# Design review: a minibinder against ribosomal protein bS20

The target is bS20, a protein of the small ribosomal subunit, from an Omnitrophica bacterium. The site is mostly helical and mixes lysines and arginines with neutral polar and hydrophobic side chains.

Target sequence: MANRRQAIKKIRVDRRRTERNRAVQSQVKTFARKLNAFLAQKNYEEAAKTAPLLFSKLDKAVKKGALHPNNASRHKSRLQKKLNSLKQTPAPSTTQS

Starting binder, 71 residues: SHREIIERLIEITREAESSSEVSDRMFAALEGYDEYDFLYLEINLALNSYAKSEFDIARERVLEILEKAAQ

The predicted pose of the binder on its target:
């Protein structure tokens, strides 16, 4: 059973880890939002540039313990499938508003 | 429908006894629903912010995310 001293130390460690993981999670979310927007616009060129950046952030999140490796693999697989599908039917009209 | 999908994810979150169970069951439930990839990622990030002994706290965080997504 943890005493009060051990509980206080655990709270401080958890706060520090949460702050570090918050930055990594924010970067993952930022790149994921960008990639989703490019995919919705059917902008293959920008999506293809953004995807490796997001994959790198997912790998970093795994290394820091902010994401389970299985979850990272699932996300990469689904994103790659979306890219492959868009590659076959790109929509160049995304340059016209 | 969106409401049905979110309610299913909420049910999974309330029924599950671990973060890995939430993640696995949601992955299966979202098969074929590509529009939820970002939501599923956000949930996985939240689940991994807590230790296994803190699952009750993680559950509440995930429920907050899902309730916001239902709006």
């Amino acid at each position: 059973m943890a005493n009060r001293r051990q509980a206080i130390k655990k709270i401080r460690v958890d706060r520090r880890r949460t702050e570090r993981n918050r930055a990594v999670q924010s970067q993952v979310k930022t790149f994921a939002r960008k990639l989703n927007a490019f995919l919705a616009q059917k902008n293959y060129e920008e999506a293809a540039k953004t995807a490796p950046l997001l994959f790198s952030k997912l790998d970093k999140a795994v290394k820091k313990g902010a994401l389970h490796p299985n979850n990272a693999s699932r996300h990469k697989s689904r994103l790659q499938k979306k890219l492959n599908s868009l590659k076959q039917t790109p929509a160049p009209s995304t340059t016209q508003s | 429908s969106h409401r049905e999908i979110i309610e299913r994810l909420i049910e999974i979150t309330r029924e599950a006894e671990s973060s890995s169970e939430v993640s696995d069951r949601m992955f299966a439930a979202l098969e074929g629903y590509d529009e939820y990839d970002f939501l599923y990622l956000e949930i996985n990030l939240a689940l991994n912010s807590y230790a296994k002994s803190e699952f009750d706290i993680a559950r509440e965080r995930v429920l907050e995310i899902l309730e916001k997504a239902a709006q």

All structures and binding effects here are computed estimates, and none has been tested by experiment.

At the start, the binder's third helix lies against the target's Gln25 to Arg33 stretch, its loop around Leu67, and its Asn71 to Lys82 stretch. The binder's second helix reaches target Asn71 and Arg74. Each variant is made from the best design so far and compared with it.

## 1. p.Leu41Phe

According to the prediction, the p.Leu41Phe variant binds the target far worse than the starting design. Binder Leu41, in the third helix, rests against target Val28 and His75, whereas the variant cannot be placed reliably on the target. Phenylalanine is also hydrophobic, so the likely problem is a ring too bulky for the space. Leu41 stays.

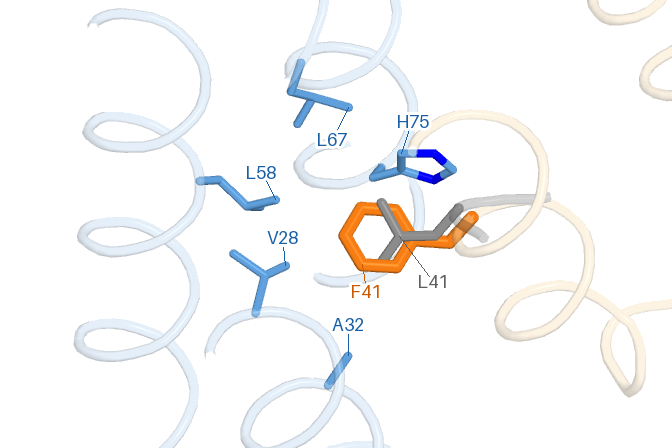
Binder p.Leu41Phe, with the old side chain gray, the new one orange, and target Val28, Ala32, Leu58, Leu67 and His75 blue. Each close-up shows one of several predicted models, with close polar atoms joined by dashes; the description keeps to bonds found in a majority of the models.

## 2. p.Phe27Tyr, p.Asp37Glu and p.Tyr40Leu

Given p.Phe27Tyr, p.Asp37Glu and p.Tyr40Leu, the model expects essentially unaltered binding. In the binder's second helix, Tyr27 adds hydrogen bonds to target His75 and the Asn71 backbone. In the third, Glu37 keeps the salt bridge to target Arg78 and reaches His75 and Leu79, but loses Lys82. Binder Leu40 gives up tyrosine's hydrogen bond to target Arg74. Gains and losses may cancel, and the variant is set aside.

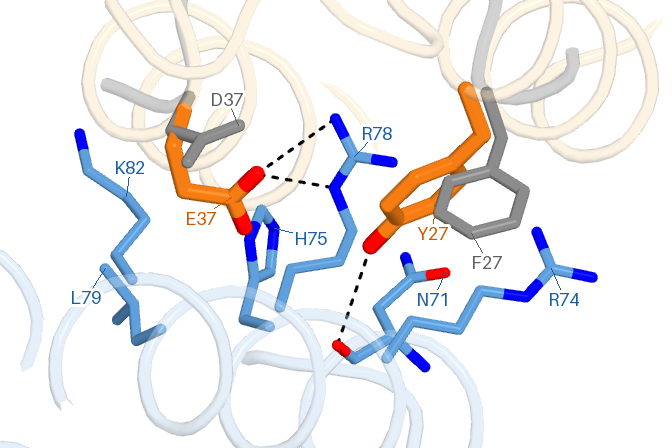
Binder p.Asp37Glu and p.Phe27Tyr with target Asn71, Arg74, His75, Arg78, Leu79 and Lys82.

## 3. p.Asn44His

In this model, p.Asn44His appears to leave the binder worse at binding the target. At this third-helix position, both side chains hydrogen-bond to target Asn71 and His75 and lie against Asn71, so the contacts do not explain the loss. Binder Asn44 is retained.

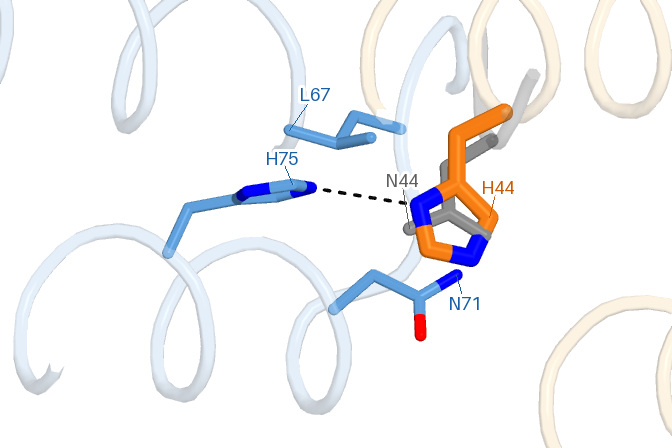
Binder p.Asn44His with target Leu67, Asn71 and His75.

## 4. p.Leu45Lys

The p.Leu45Lys variant is predicted to bind far worse than the best design so far. Leu45, in the binder's third helix, nestles among target Gln25, Lys29 and Leu67; with lysine, no dependable binding arrangement emerges. Partly burying a positive charge beside target Lys29 is probably costly. The mutation is dropped.

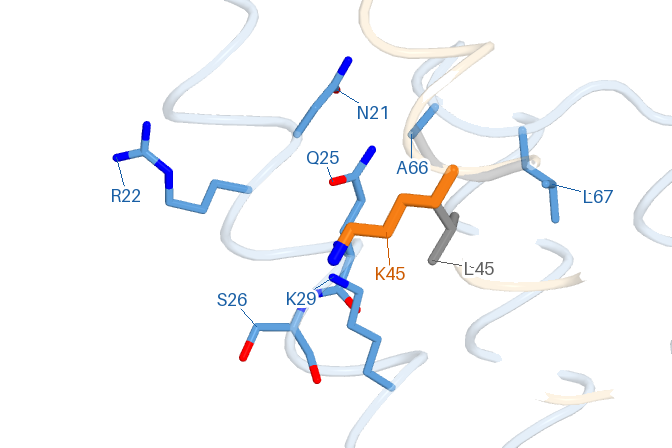
Binder p.Leu45Lys, overlaid on the earlier design's pose, with target Gln25, Lys29 and Leu67.

## 5. p.Asp24Phe, p.Tyr33Ala and p.Asn44Ser

Given p.Asp24Phe, p.Tyr33Ala and p.Asn44Ser, the model expects greatly diminished binding. Replacing Asp24 in the binder's second helix removes a salt bridge to target Arg74, which also loses its hydrogen bond with binder Tyr40. The short Ser44 still bonds to target Asn71 but no longer to His75. Binder loop position 33 only grazes target Arg78 either way. The lost polar contacts plausibly matter, though no single mutation can be blamed, and none is kept.

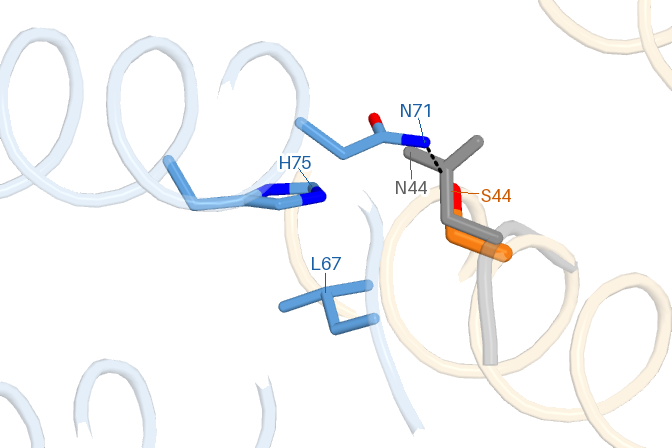
Binder p.Asn44Ser with target Leu67, Asn71 and His75.

## 6. p.Ser23Tyr, p.Ala46Glu and p.Asn48Leu

In this model, p.Ser23Tyr, p.Ala46Glu and p.Asn48Leu together appear to weaken binding. Binder position 23, in the second helix, trades a hydrogen bond to target Asn71 for contact with His68. In the third helix, position 46 has no lasting partner before or after, and Leu48 stays against target Ala66 and Leu67 but loses the hydrogen bond to the His68 backbone. Binder Asp24 also loses its salt bridge. The causes cannot be separated, and the starting design stands.

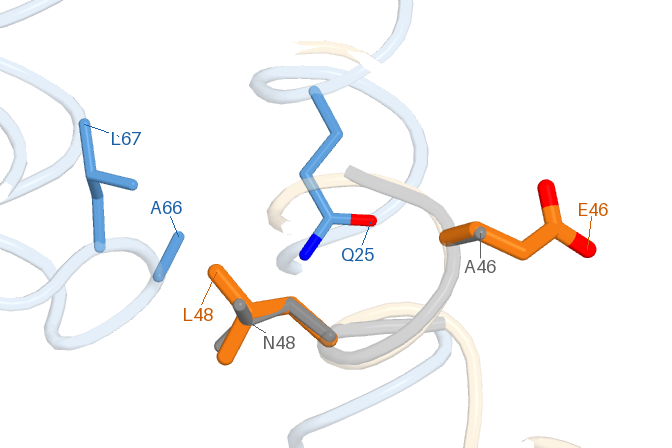
Binder p.Asn48Leu and p.Ala46Glu with target Gln25, Ala66 and Leu67, the old binder overlaid on the new pose.

## 7. p.Ser49Asn

According to the prediction, the p.Ser49Asn variant binds better than the best design so far. Ser49, at the end of the binder's third helix, hydrogen-bonds to target Gln25. Asparagine keeps that bond and adds one to target Asn21, plus a backbone hydrogen bond with Arg17; binder Glu54 also meets target Val13. The longer amide, both donor and acceptor, seems to span this polar patch better. The mutation is carried forward.

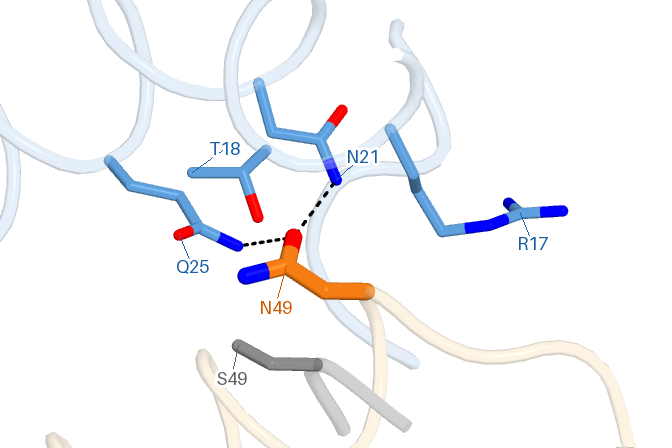
Binder p.Ser49Asn with target Arg17, Thr18, Asn21 and Gln25.

## 8. p.Asp37Glu, p.Asn48Ser and p.Ile57Leu

Given p.Asp37Glu, p.Asn48Ser and p.Ile57Leu, the model expects improved binding. Binder Glu37 exchanges salt bridges with target Arg78 and Lys82 for a hydrogen bond to His75 and contact with Leu79. Binder Ser48 bonds to the target backbone at His68, whereas asparagine in the preceding design bonds at Gly65 and Ala66. In the binder's fourth helix, position 57 leaves target Lys10 and just brushes Asp14. Glutamate's reach or serine's compactness may help, but neither is isolated. All three mutations are carried forward.

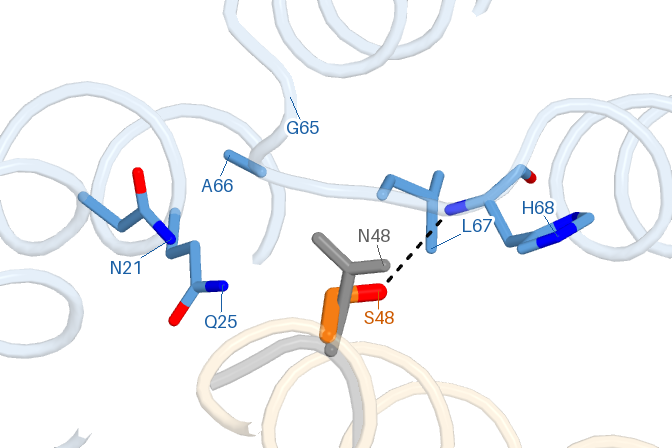
Binder p.Asn48Ser with target Gly65, Ala66, Leu67 and His68.

## 9. p.Ala51Gly

In this model, p.Ala51Gly appears to leave the binder no better or worse at binding. Ala51 sits in a binder loop and only skims target Arg17, while glycine makes no consistent contact. The methyl group apparently contributes little, and alanine stays.

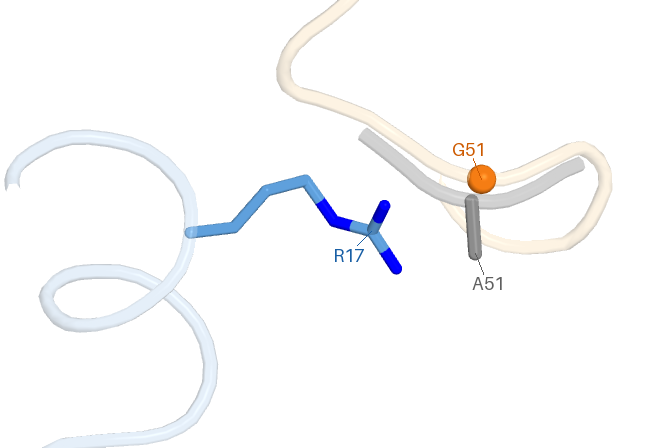
Binder p.Ala51Gly with target Arg17.

## 10. p.Tyr40Leu

The p.Tyr40Leu variant is predicted to bind better than the best design so far. Both side chains lean on target His75, and by this stage tyrosine has no hydrogen bond to target Arg74 to lose. Binder Phe27 gains contact with target Asn71 and His75, and binder Leu30 gains a backbone hydrogen bond with target Arg78, although binder Asn49 loses its bond with target Arg17.

The smaller leucine may let the second helix settle closer. The same mutation is part of the neutral variant 2, so its value may depend on its neighbors. It is carried forward.

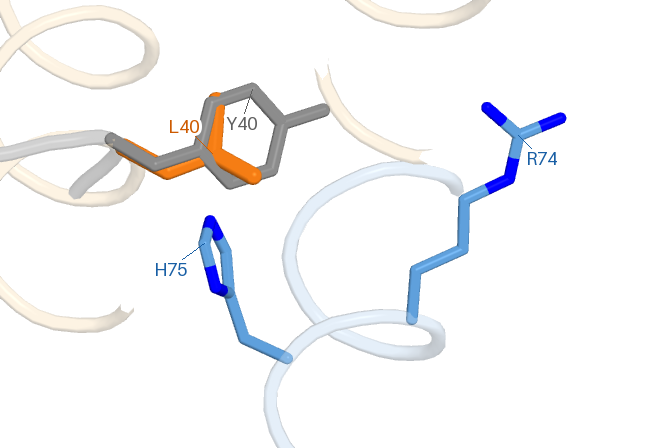
Binder p.Tyr40Leu with target Arg74 and His75.

## 11. p.Asp24Glu, p.Leu41Asn and p.Ala51Asn

Given p.Asp24Glu, p.Leu41Asn and p.Ala51Asn, the model expects much weaker binding. The binder shifts on the target, and its Asn41 leaves target Val28 and His75 to bond with the backbone of Ala66 and His68. Binder Glu24 lacks the salt bridge to target Arg74 despite keeping the charge, and binder Asn51 finds no stable partner. Losing a hydrophobic anchor at position 41 could drive the shift, though that is not tested alone. The variant is discarded.

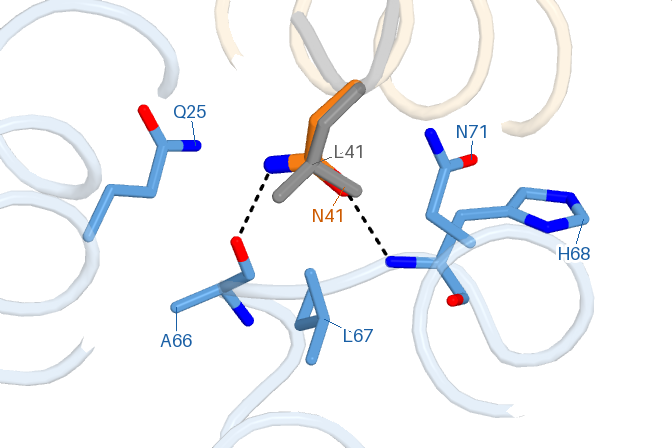
Binder p.Leu41Asn with target Ala66, Leu67, His68 and Asn71, the old binder overlaid on the new pose.

## 12. p.Phe27Leu, p.Glu37Gln and p.Leu45Arg

In this model, p.Phe27Leu, p.Glu37Gln and p.Leu45Arg appear to leave the binder far worse at binding. Its placement is too uncertain to assign new contacts. The mutations remove a ring lying along target Asn71, Arg74, His75 and Arg78, a charge paired with target Arg78, and a leucine against target Val28, Lys29 and Leu67. A positive charge at binder position 45 echoes variant 4, but all three changes may contribute. None is kept.

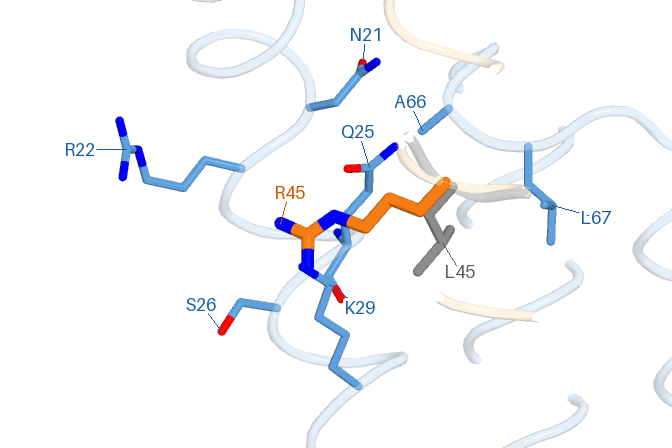
Binder p.Leu45Arg, overlaid on the earlier design's pose, with target Gln25, Lys29 and Leu67.

## 13. p.Leu41Ser, p.Ser48Leu and p.Arg61Glu

According to the prediction, the variant with p.Leu41Ser, p.Ser48Leu and p.Arg61Glu binds far worse than the best design so far. It yields no trustworthy complex. Serine probably cannot fill leucine's space by target Val28 and His75, while binder Leu48 may crowd the target loop at Ala66. Arg61, in the binder's fourth helix, has no regular target contact to lose. The individual effects are unresolved, and the variant is dropped.

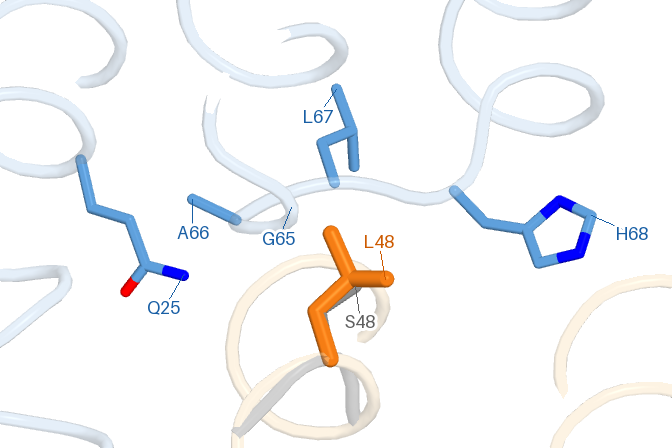
Binder p.Ser48Leu, overlaid on the earlier design's pose, with target Gly65, Ala66, Leu67 and His68.

## 14. p.Leu40Gln

Given p.Leu40Gln, the model expects diminished binding. Glutamine still touches target His75, but target Arg78 loses its backbone hydrogen bond with binder Leu30 and its salt bridge with binder Glu37. Together with variant 10, this suggests that a compact nonpolar side chain supports the neighboring contacts better than an amide or a phenol ring. Leu40 stays.

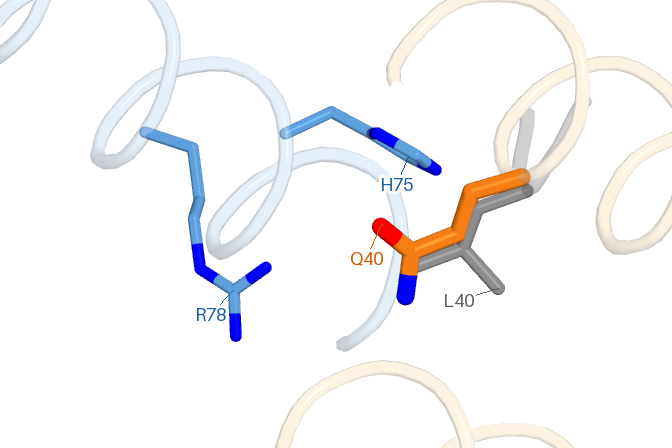
Binder p.Leu40Gln with target His75 and Arg78.

## 15. p.Glu54Val

In this model, p.Glu54Val appears to leave binding about the same. Glu54, in a binder loop, makes only glancing contact with target Val13 and Arg17, and valine instead rests against target Lys10. This edge of the interface seems to tolerate either chemistry. Glutamate is retained.

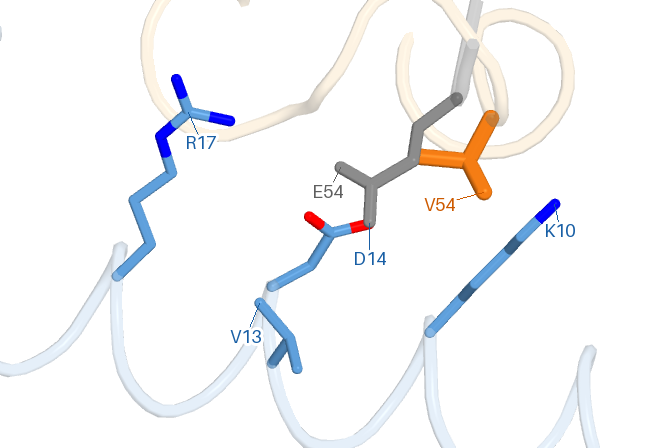
Binder p.Glu54Val with target Lys10, Val13, Asp14 and Arg17.

## 16. p.Asn44Phe

The p.Asn44Phe variant is predicted to bind far worse than the best design so far. Phenylalanine touches target Asn71 and His75 but cannot replace asparagine's hydrogen bonds to them, and binder Phe27 loses contact with target His75. New backbone hydrogen bonds from binder Tyr33 and Asp34 evidently do not compensate. Since histidine keeps asparagine's bonds yet also fares worse, the position probably needs both polarity and a close fit. Asn44 stays.

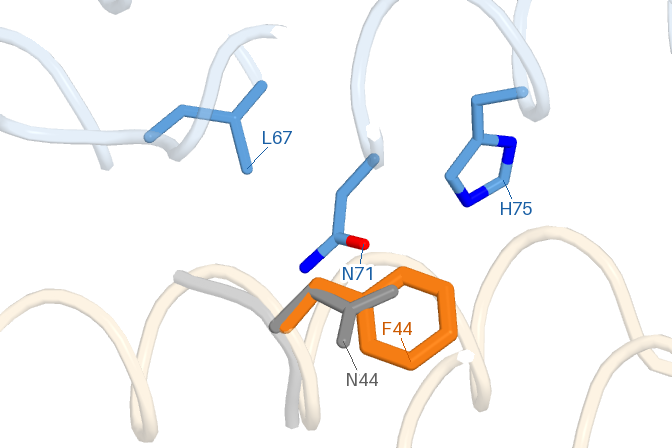
Binder p.Asn44Phe with target Leu67, Asn71 and His75.

## The resulting design

The best design overall is variant 10, which carries p.Asp37Glu, p.Tyr40Leu, p.Asn48Ser, p.Ser49Asn and p.Ile57Leu. It is predicted to bind far better than the starting design, and its interface is modeled with confidence.

Final sequence: SHREIIERLIEITREAESSSEVSDRMFAALEGYDEYEFLLLEINLALSNYAKSEFDLARERVLEILEKAAQ

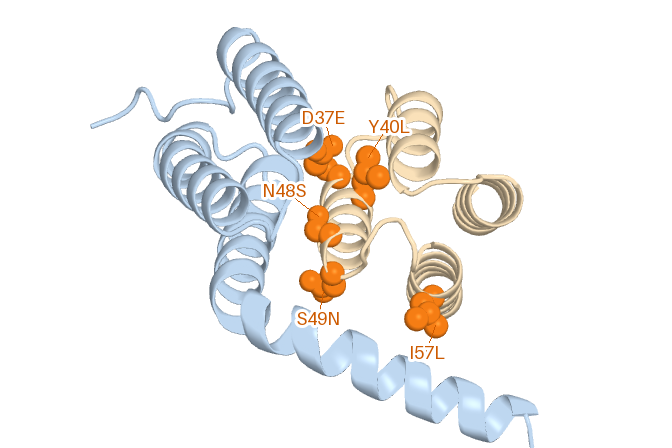
The whole final complex, with the target pale blue, the binder pale orange, and side chains that differ from the start as orange spheres.

## What this target wants from a binder

The predictions favor a leucine-rich face on the binder's third helix: Leu40 against target His75, Leu41 against target Val28 and His75, and Leu45 among target Gln25, Val28, Lys29 and Leu67. Alongside these they favor small amides, with binder Asn44 bonding to target Asn71 and His75, and binder Asn49 to target Asn21 and Gln25. Single mutations support each of these choices.

The favored design also meets target Arg74 and Arg78 with acidic Asp24 and Glu37 and aromatic Phe27, and places a small Ser48 by the target loop. These binder positions change only in combinations, so the evidence is weaker. Binder Phe38 covers target Lys29, Ala32 and Arg33 but is never varied, while binder loop positions 51 and 54 look tolerant.

The predictions argue against a bulky ring at binder position 41 or 44, a positive charge at 45 and glutamine at 40. Less directly, they also disfavor small polar residues at 41 and leucine at 48.